Side-chain substitutions in a minibinder against an NAD(P)H dehydrogenase

The surface that the binder covers on this Eubacteriaceae NAD(P)H dehydrogenase is made mostly of loops. One presents a phenylalanine, and another runs through a pair of isoleucines, a glycine and a methionine to an aspartate. Beside them lie a glutamate on a strand and a helix bearing lysine and arginine.

Target sequence: MMKNLLFVNACVRGSESRTKKLCDEFIKWLNNKEEYQIDECNLECEKITPMKSESLIRRNQLLEVEKYTDEMFIYAKKFAEADSIVVGAPYWDLSFPALIKVYFEAVSVCGITFQYGADGIPMGMCHAEKLYYVTSCGGFIGNFNFGYDYIKGLSMLYGIKNTEMIAAEGLDIIGMDVDAQMSKALERTKKL

The binder is a 64-residue miniprotein that meets this surface with its first helix and several strands.

Starting binder sequence: GLIFDKTLNSEEFNDFIEDAMYDPNYIVTPEYLGEDDDYYYWRFIFKDVKTGEITQELILVIKQ

Predicted starting complex, target first:
């Protein structure tokens, strides 16, 4: 049976995004190893908004009666059902673009992507075994990658056992071989 | 003129920067000095994390 790969695309620069280029090459490699149906969620094109008072109230009402078929939950359901996940986001401000946070507010739904046990401890409900966080940086990430740390934390909440990062660095440093940096980022992951 | 400590190709520069930027003993400050038809010129200042003192300054010449 053909597996589903969800590509969460926060590469807002489109065809000019080096992160998008990295994602495309990595997904192509994954698809050559194992055949996937690729489901792309381009966050720039999606109608997602930050959770506010009205949307929180509406969500709570729907969850109280367990109406998981509501349109509000389509992102969470797609995420929970994916066999593999690729999240593409440039390294911005020690983290990712705001659209990633907004997307994961829509995804983090009790009863769909996680649930609480009798002891109040969350348990994951997502099907995916692996999540890949793909990023790129004009300079160097150094000691702080709060975007990846956030994604790792969410993966644990969702029950996704393996989370990996693909990062190409130094892409704006004059004199560096950019193509070599992009290739090295991919090769480190392909060895898994 | 500047006194140059090393001449590197792009691949050697990639390796140098990765080693320098991820060395836990130093805070490394890169400074682009300019270029000519053949080379890019960089200064790298190494500050010891523990003492806050600048302990090394390298002038690098990178082949275009």
């Amino acid at each position: 049976m053909m597996k589903n790969l969800l590509f969460v695309n926060a590469c807002v620069r489109g065809s000019e995004s080096r992160t998008k280029k990295l994602c495309d090459e990595f997904i192509k490699w994954l698809n050559n190893k194992e055949e996937y149906q690729i489901d792309e969620c381009n966050l720039e094109c999606e109608k997602i908004t930050p959770m506010k008072s009205e949307s929180l109230i509406r969500r709570n009402q729907l969850l109280e009666v367990e109406k998981y078929t509501d349109e509000m939950f389509i992102y969470a359901k797609k995420f929970a059902e994916a066999d593999s996940i690729v999240v593409g986001a440039p390294y911005w401000d020690l983290s990712f673009p705001a659209l990633i946070k907004v997307y994961f507010e829509a995804v983090s739904v009790c009863g769909i992507t996680f649930q609480y046990g009798a002891d109040g401890i969350p348990m994951g409900m997502c099907h995916a075994e692996k999540l890949y966080y793909v990023t790129s940086c004009g300079g160097f990430i150094g000691n702080f990658n709060f975007g990846y740390d956030y994604i790792k934390g969410l993966s644990m909440l969702y029950g996704i056992k393996n989370t990996e990062m693909i990062a190409a660095e130094g892409l704006d440093i004059i004199g560096m071989d950019v193509d070599a940096q992009m290739s090295k980022a991919l090769e480190r992951t392909k060895k898994l | 003129g500047l006194i140059f400590d090393k001449t590197l190709n792009s691949e050697e520069f990639n390796d140098f920067i990765e080693d320098a930027m991820y060395d836990p003993n130093y805070i490394v400050t890169p400074e682009y000095l300019g270029e000519d038809d053949d080379y890019y010129y960089w200064r790298f200042i190494f500050k010891d994390v523990k003492t806050g003192e600048i302990t090394q300054e390298l002038i690098l010449v990178i082949k275009q």

In the starting model, the binder's helix lays Phe13, Ile17, Met21 and Tyr22 across the target loops, which span Phe140 to Gly142 and Ile173 to Asp177. From the binder's strands, Tyr32, Tyr40, Trp42 and Ile62 gather around target Ile173, Ile174 and Gly175.

All the interfaces here are computer models, and the effects on binding are predicted from them, not measured. Each mutant is made from, and compared with, the best design so far, which I call the reference.

1. E11I is predicted to stabilize the complex. Glu11, on the binder's helix, has no settled contact with the target, whereas isoleucine rests against target Asp177. The gain plausibly comes from that added packing, and perhaps from removing a negative charge near the aspartate. Ile11 is carried forward in the new reference.

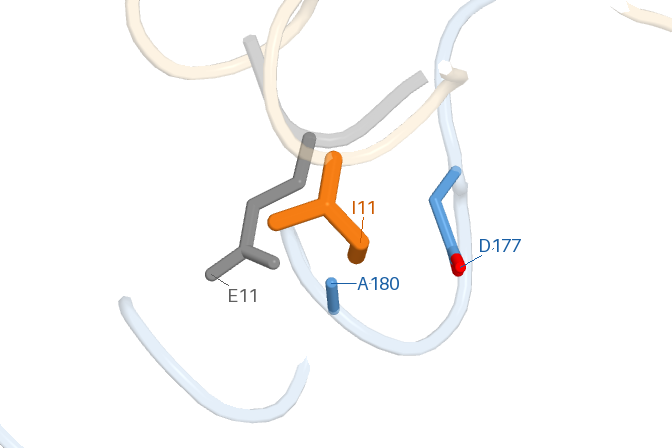
E11I beside target Asp177 and Ala180, with the old side chain in gray, the new one in orange and the target's residues in blue. Each close-up shows one of several predicted models, with close polar atoms joined by dashes; a bond that most other predictions lack is treated as absent in the text.

2. I11S together with Y32L is predicted to destabilize the complex severely. In the reference, binder Ile11 lies against target Asp177, and Tyr32, on the binder's second strand, meets target Ile174. The mutant cannot be placed reliably on the target, so its contacts are unknown. Both replacements are smaller and may leave those residues less well covered, but the loss cannot be assigned to either one.

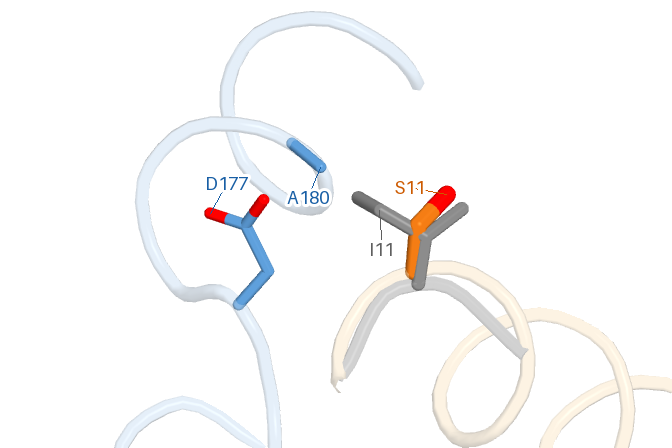
The I11S substitution, with target Asp177 and Ala180.

3. Pairing F13N with W42F gives a large predicted destabilization. Binder Phe13 normally sits on target Ile173, Gly175 and Met176. Trp42, on the binder's third strand, covers target Ile173 and Ile174 and hydrogen-bonds to the Ile174 backbone. No dependable binding arrangement emerges for the mutant. Asparagine offers little nonpolar surface and a phenyl ring lacks the indole NH, so either substitution, or both, could be responsible.

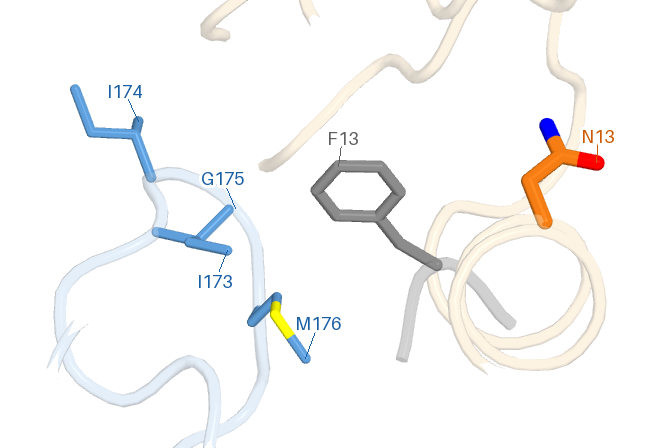
F13N, with the mutant laid onto the earlier design's pose, among target Ile173, Ile174, Gly175 and Met176.

4. On its own, W42V is predicted to destabilize the complex greatly, and the model no longer settles on a position for the binder. Valine is hydrophobic, but it is much shorter than tryptophan and its side chain cannot donate a hydrogen bond. I infer that nonpolar character is not enough here, and that the side chain has to reach from the strand to target Ile173 and Ile174.

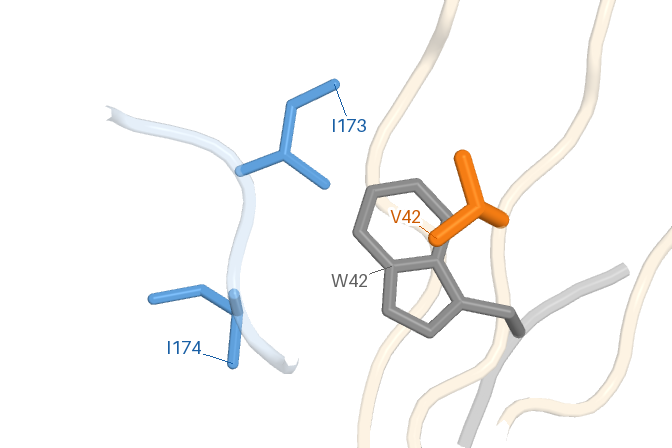
W42V next to target Ile173 and Ile174.

5. With F13H, the prediction is a strongly destabilized complex. The binder's placement is too uncertain to say what the histidine touches. It keeps a flat aromatic ring, but one that is smaller and considerably more polar than that of phenylalanine. The patch formed by target Ile173, Gly175 and Met176 probably offers little compensation for stripping water from the ring nitrogens.

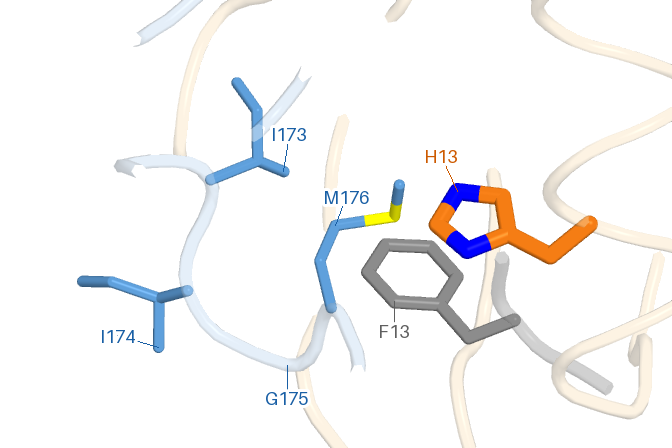
F13H and the target loop residues Ile173, Ile174, Gly175 and Met176.

6. W42Y is predicted to destabilize the complex by a wide margin. Tyrosine preserves both the packing against target Ile174 and the hydrogen bond to its backbone, but loses Ile173. The binder's helix is affected too: Ser10 and Ile11 stop packing against target Asp177, and binder Asn14 loses its hydrogen bond to that residue's backbone. A donor at position 42 thus appears insufficient, and the full indole may help seat the whole binder on the loop.

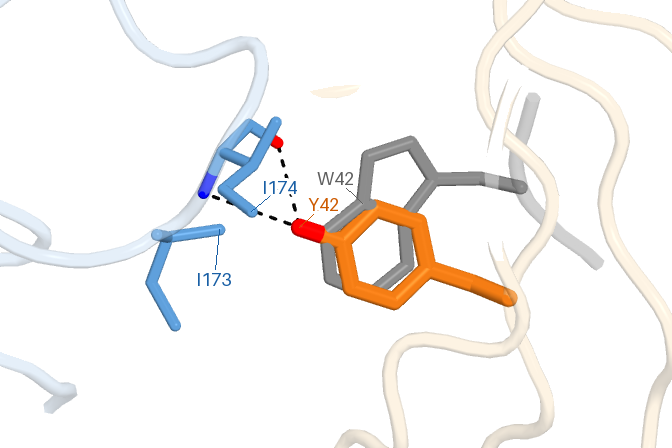
W42Y shown with target Ile173 and Ile174.

7. The substitution I11K is predicted to destabilize the complex. Lysine lies against target Asp177, as isoleucine does, but forms no salt bridge in the model despite the opposite charges. The contacts alone do not explain the difference. One possibility is that a long, flexible, charged side chain costs more to hold in place than a compact nonpolar one.

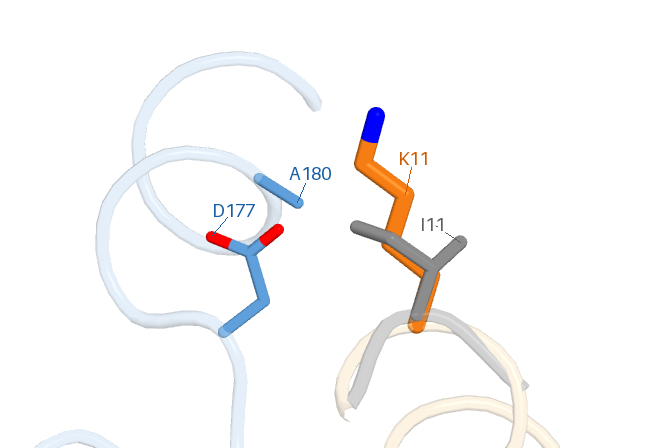
I11K alongside target Asp177 and Ala180.

8. A large destabilization is predicted for E18R. In the reference, Glu18 extends from the binder's helix to form salt bridges with Lys184 and Arg188 on the target's helix. The mutant has no trustworthy bound model, but the likely cause is electrostatic: arginine removes the attraction and brings a positive charge toward a site that is already positive.

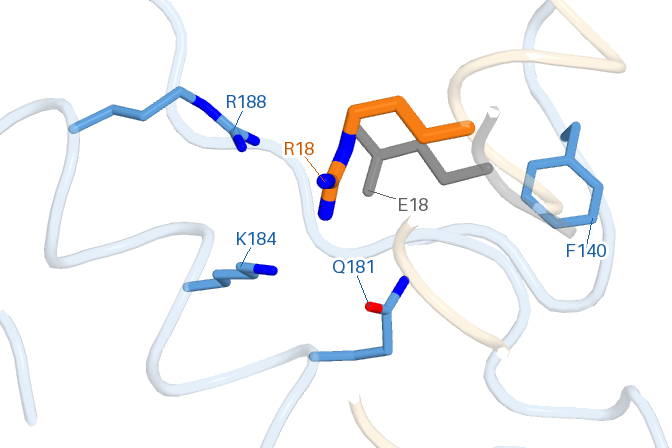
E18R with target Phe140, Gln181, Lys184 and Arg188.

9. N14G and D15E, made together, are predicted to stabilize the complex. Binder Asn14 lies against target Met176, Asp177 and Gln181 and hydrogen-bonds to the Asp177 backbone, while glycine only grazes Met176, Gln181 and Lys184. Next along the binder's helix, Asp15 brushes target Lys184, and its glutamate replacement has no persistent partner. Binder Ile17 also loses its contact with target Met176. These losses do not account for the gain, and glycine usually weakens a helix. Removing the asparagine side chain may let the helix sit more comfortably, but neither substitution is tested alone. Both pass into the new reference.

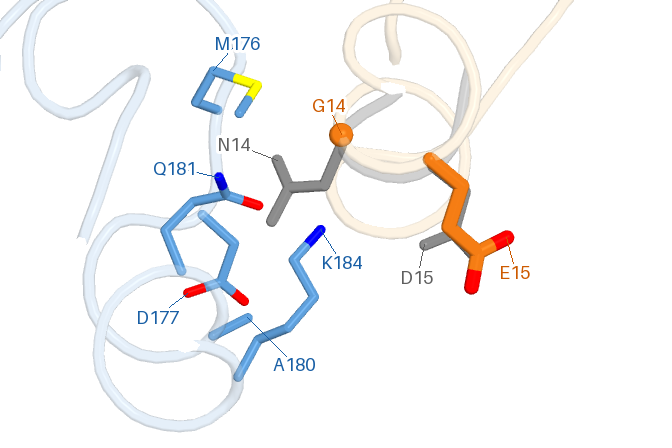
N14G and D15E, with target Met176, Asp177, Ala180, Gln181 and Lys184.

10. For I17Y, the prediction is a more stable complex. Ile17, on the binder's helix, contacts only target Phe140 in the reference. Tyrosine keeps that contact and extends to Ile173 and Met176, bridging the target's loops. The broad ring presumably fills this hydrophobic space better than isoleucine does. Binder Glu18 now comes close to the like-charged target Glu169, but any repulsion seems to be outweighed. The reference now carries Ile11, Gly14, Glu15 and Tyr17.

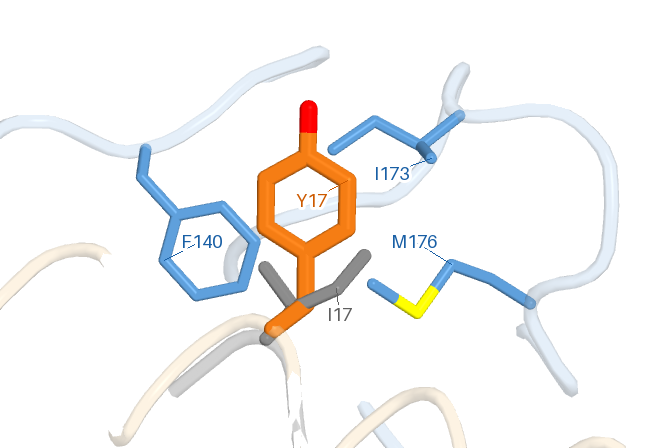
I17Y among target Phe140, Ile173 and Met176.

11. S10N is predicted to destabilize the complex. Ser10, early in the binder's helix, rests on target Asp177. Asparagine retains that contact and adds a hydrogen bond to the backbone of target Gly175, so the contacts give no evident reason for the loss. A small side chain may simply fit better this close to the loop.

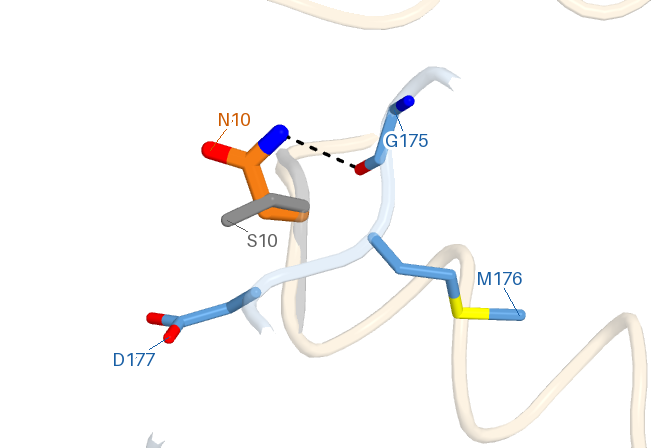
S10N beside target Gly175, Met176 and Asp177.

12. G14V brings a severe predicted destabilization. Binder Gly14 makes only glancing contact with target Met176, Gln181 and Lys184, which might suggest a gap to fill, yet with valine the binder cannot be positioned with any certainty. The helix may pass too close to the target to admit a side chain that branches next to the backbone. Asparagine, which branches farther out, is accommodated in the earlier designs, so shape may matter as well as size.

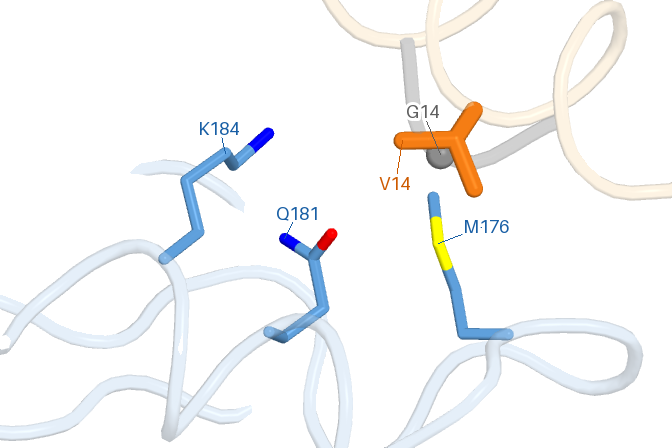
G14V with target Met176, Gln181 and Lys184.

13. The combination of F13D and E18K is predicted to destabilize the complex greatly. In the current reference, binder Phe13 covers target Ile173 and Gly175, while binder Glu18 leans on target Phe140 and pairs with Lys184 and Arg188. The mutant's bound geometry is unresolved. One substitution puts a charge at a nonpolar patch and the other reverses a complementary charge. Both resemble changes that fare badly alone, in mutants 5 and 8, although their shares here cannot be separated.

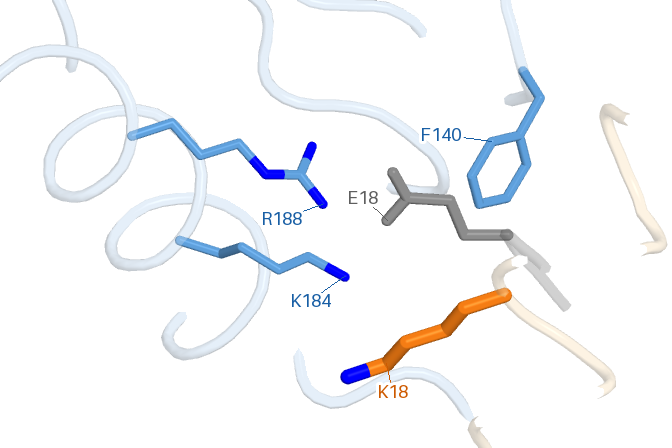
E18K, with the mutant superimposed on the earlier design's pose, near target Phe140, Lys184 and Arg188.

14. I11T with Y22F leaves the complex much less stable in the prediction. Tyr22, on the binder's helix, lies against target Phe140, Gly142 and Glu169, and hydrogen-bonds to the Gly142 backbone and to Glu169. Phenylalanine, lacking the hydroxyl, keeps only Phe140, and neighbouring binder Met21 loses its own contact with that ring. Less changes at position 11, where isoleucine by now just skims target Asp177 and Ala180, and threonine skims Asp177. The contacts point toward the missing hydroxyl, but this double mutant cannot establish it as the cause.

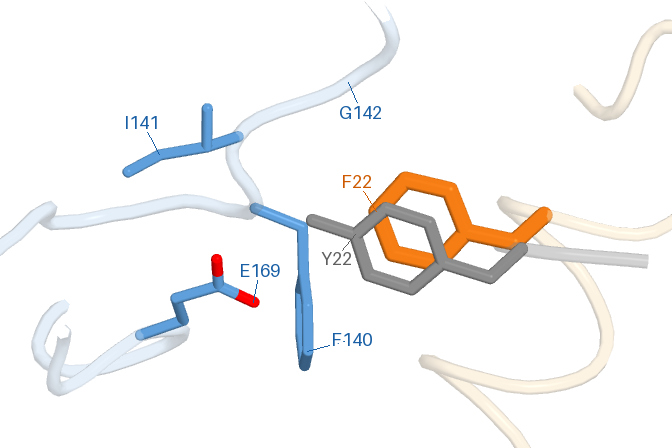
Y22F shown with target Phe140, Ile141, Gly142 and Glu169.

15. F13V is predicted to destabilize the complex sharply, and it yields no reliable model of the bound state. Valine preserves the nonpolar character of binder Phe13 but probably cannot span target Ile173 and Gly175 as the ring does, and it is less at home in a helix. Read alongside the histidine mutant, this suggests that the position needs both size and hydrophobicity.

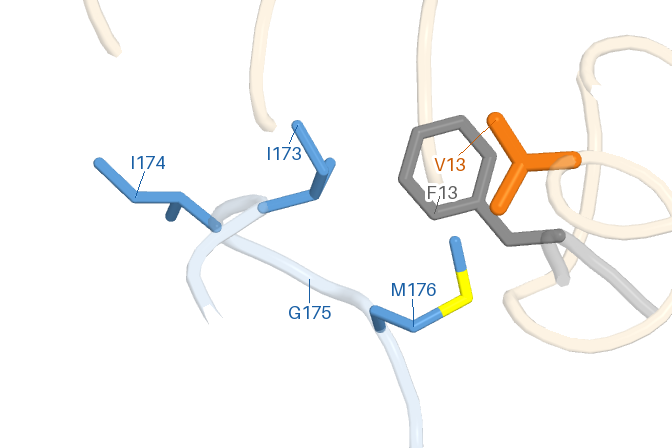
F13V next to target Ile173, Ile174, Gly175 and Met176.

16. With S10M, the complex is predicted to be destabilized. Where binder Ser10 touches only target Asp177, methionine also lies along Gly175 and Met176, and binder Glu18 is no longer close to target Glu169. Both changes look helpful, so the contacts leave the outcome unexplained. As with asparagine, a larger side chain at position 10 gains contacts yet fares worse, which hints at a preference for a small residue.

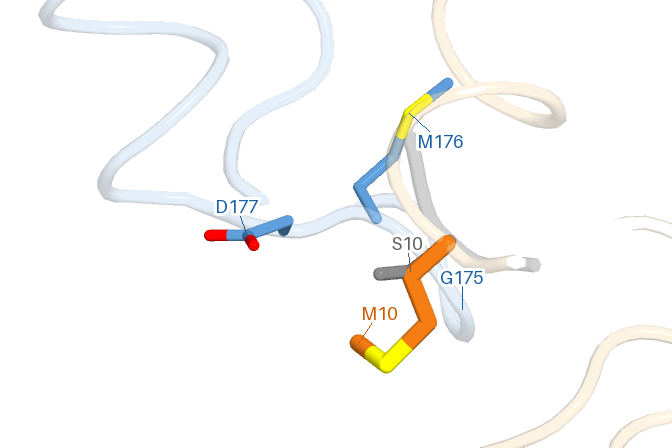
S10M alongside target Gly175, Met176 and Asp177.

The best design overall is mutant 10, which differs from the start by E11I, N14G, D15E and I17Y. It is predicted to form a far more stable complex than the starting binder, and its interface is modelled with confidence.

Final binder sequence: GLIFDKTLNSIEFGEFYEDAMYDPNYIVTPEYLGEDDDYYYWRFIFKDVKTGEITQELILVIKQ

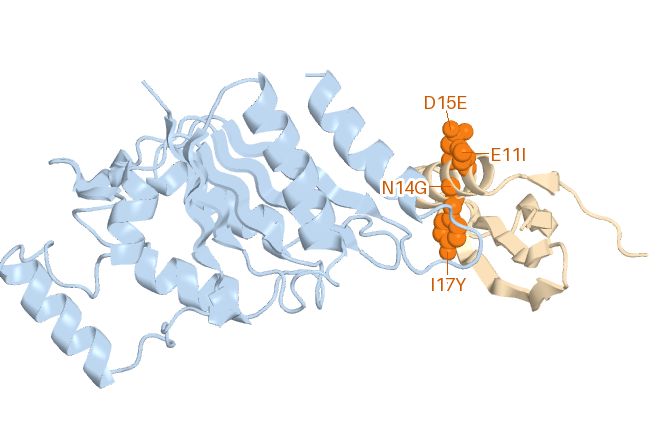
The whole final complex, with the target in pale blue, the binder in pale orange and the side chains that differ from the start as orange spheres.

Against this target, the predictions favor large aromatic side chains over the hydrophobic loops. Binder Phe13 covers target Ile173 and Gly175, binder Tyr17 links target Phe140 to Ile173 and Met176, and binder Trp42 spans target Ile173 and Ile174 while hydrogen-bonding to the loop backbone. The binder's Met21, Tyr32 and Tyr40 complete this packing, though none is tested individually.

Around that core, the predictions favor matched polar groups: an acid at binder position 18 facing target Lys184 and Arg188, and probably a tyrosine at binder position 22 for target Gly142 and Glu169. Near target Asp177, they prefer a small serine at binder position 10, and isoleucine over glutamate or lysine at 11. Glycine at 14 and glutamate at 15 are supported only as a pair. The changes to avoid are smaller or more polar residues at 13, anything smaller than tryptophan at 42, a positive charge at 18, valine at 14, and larger side chains at 10, even when they add contacts.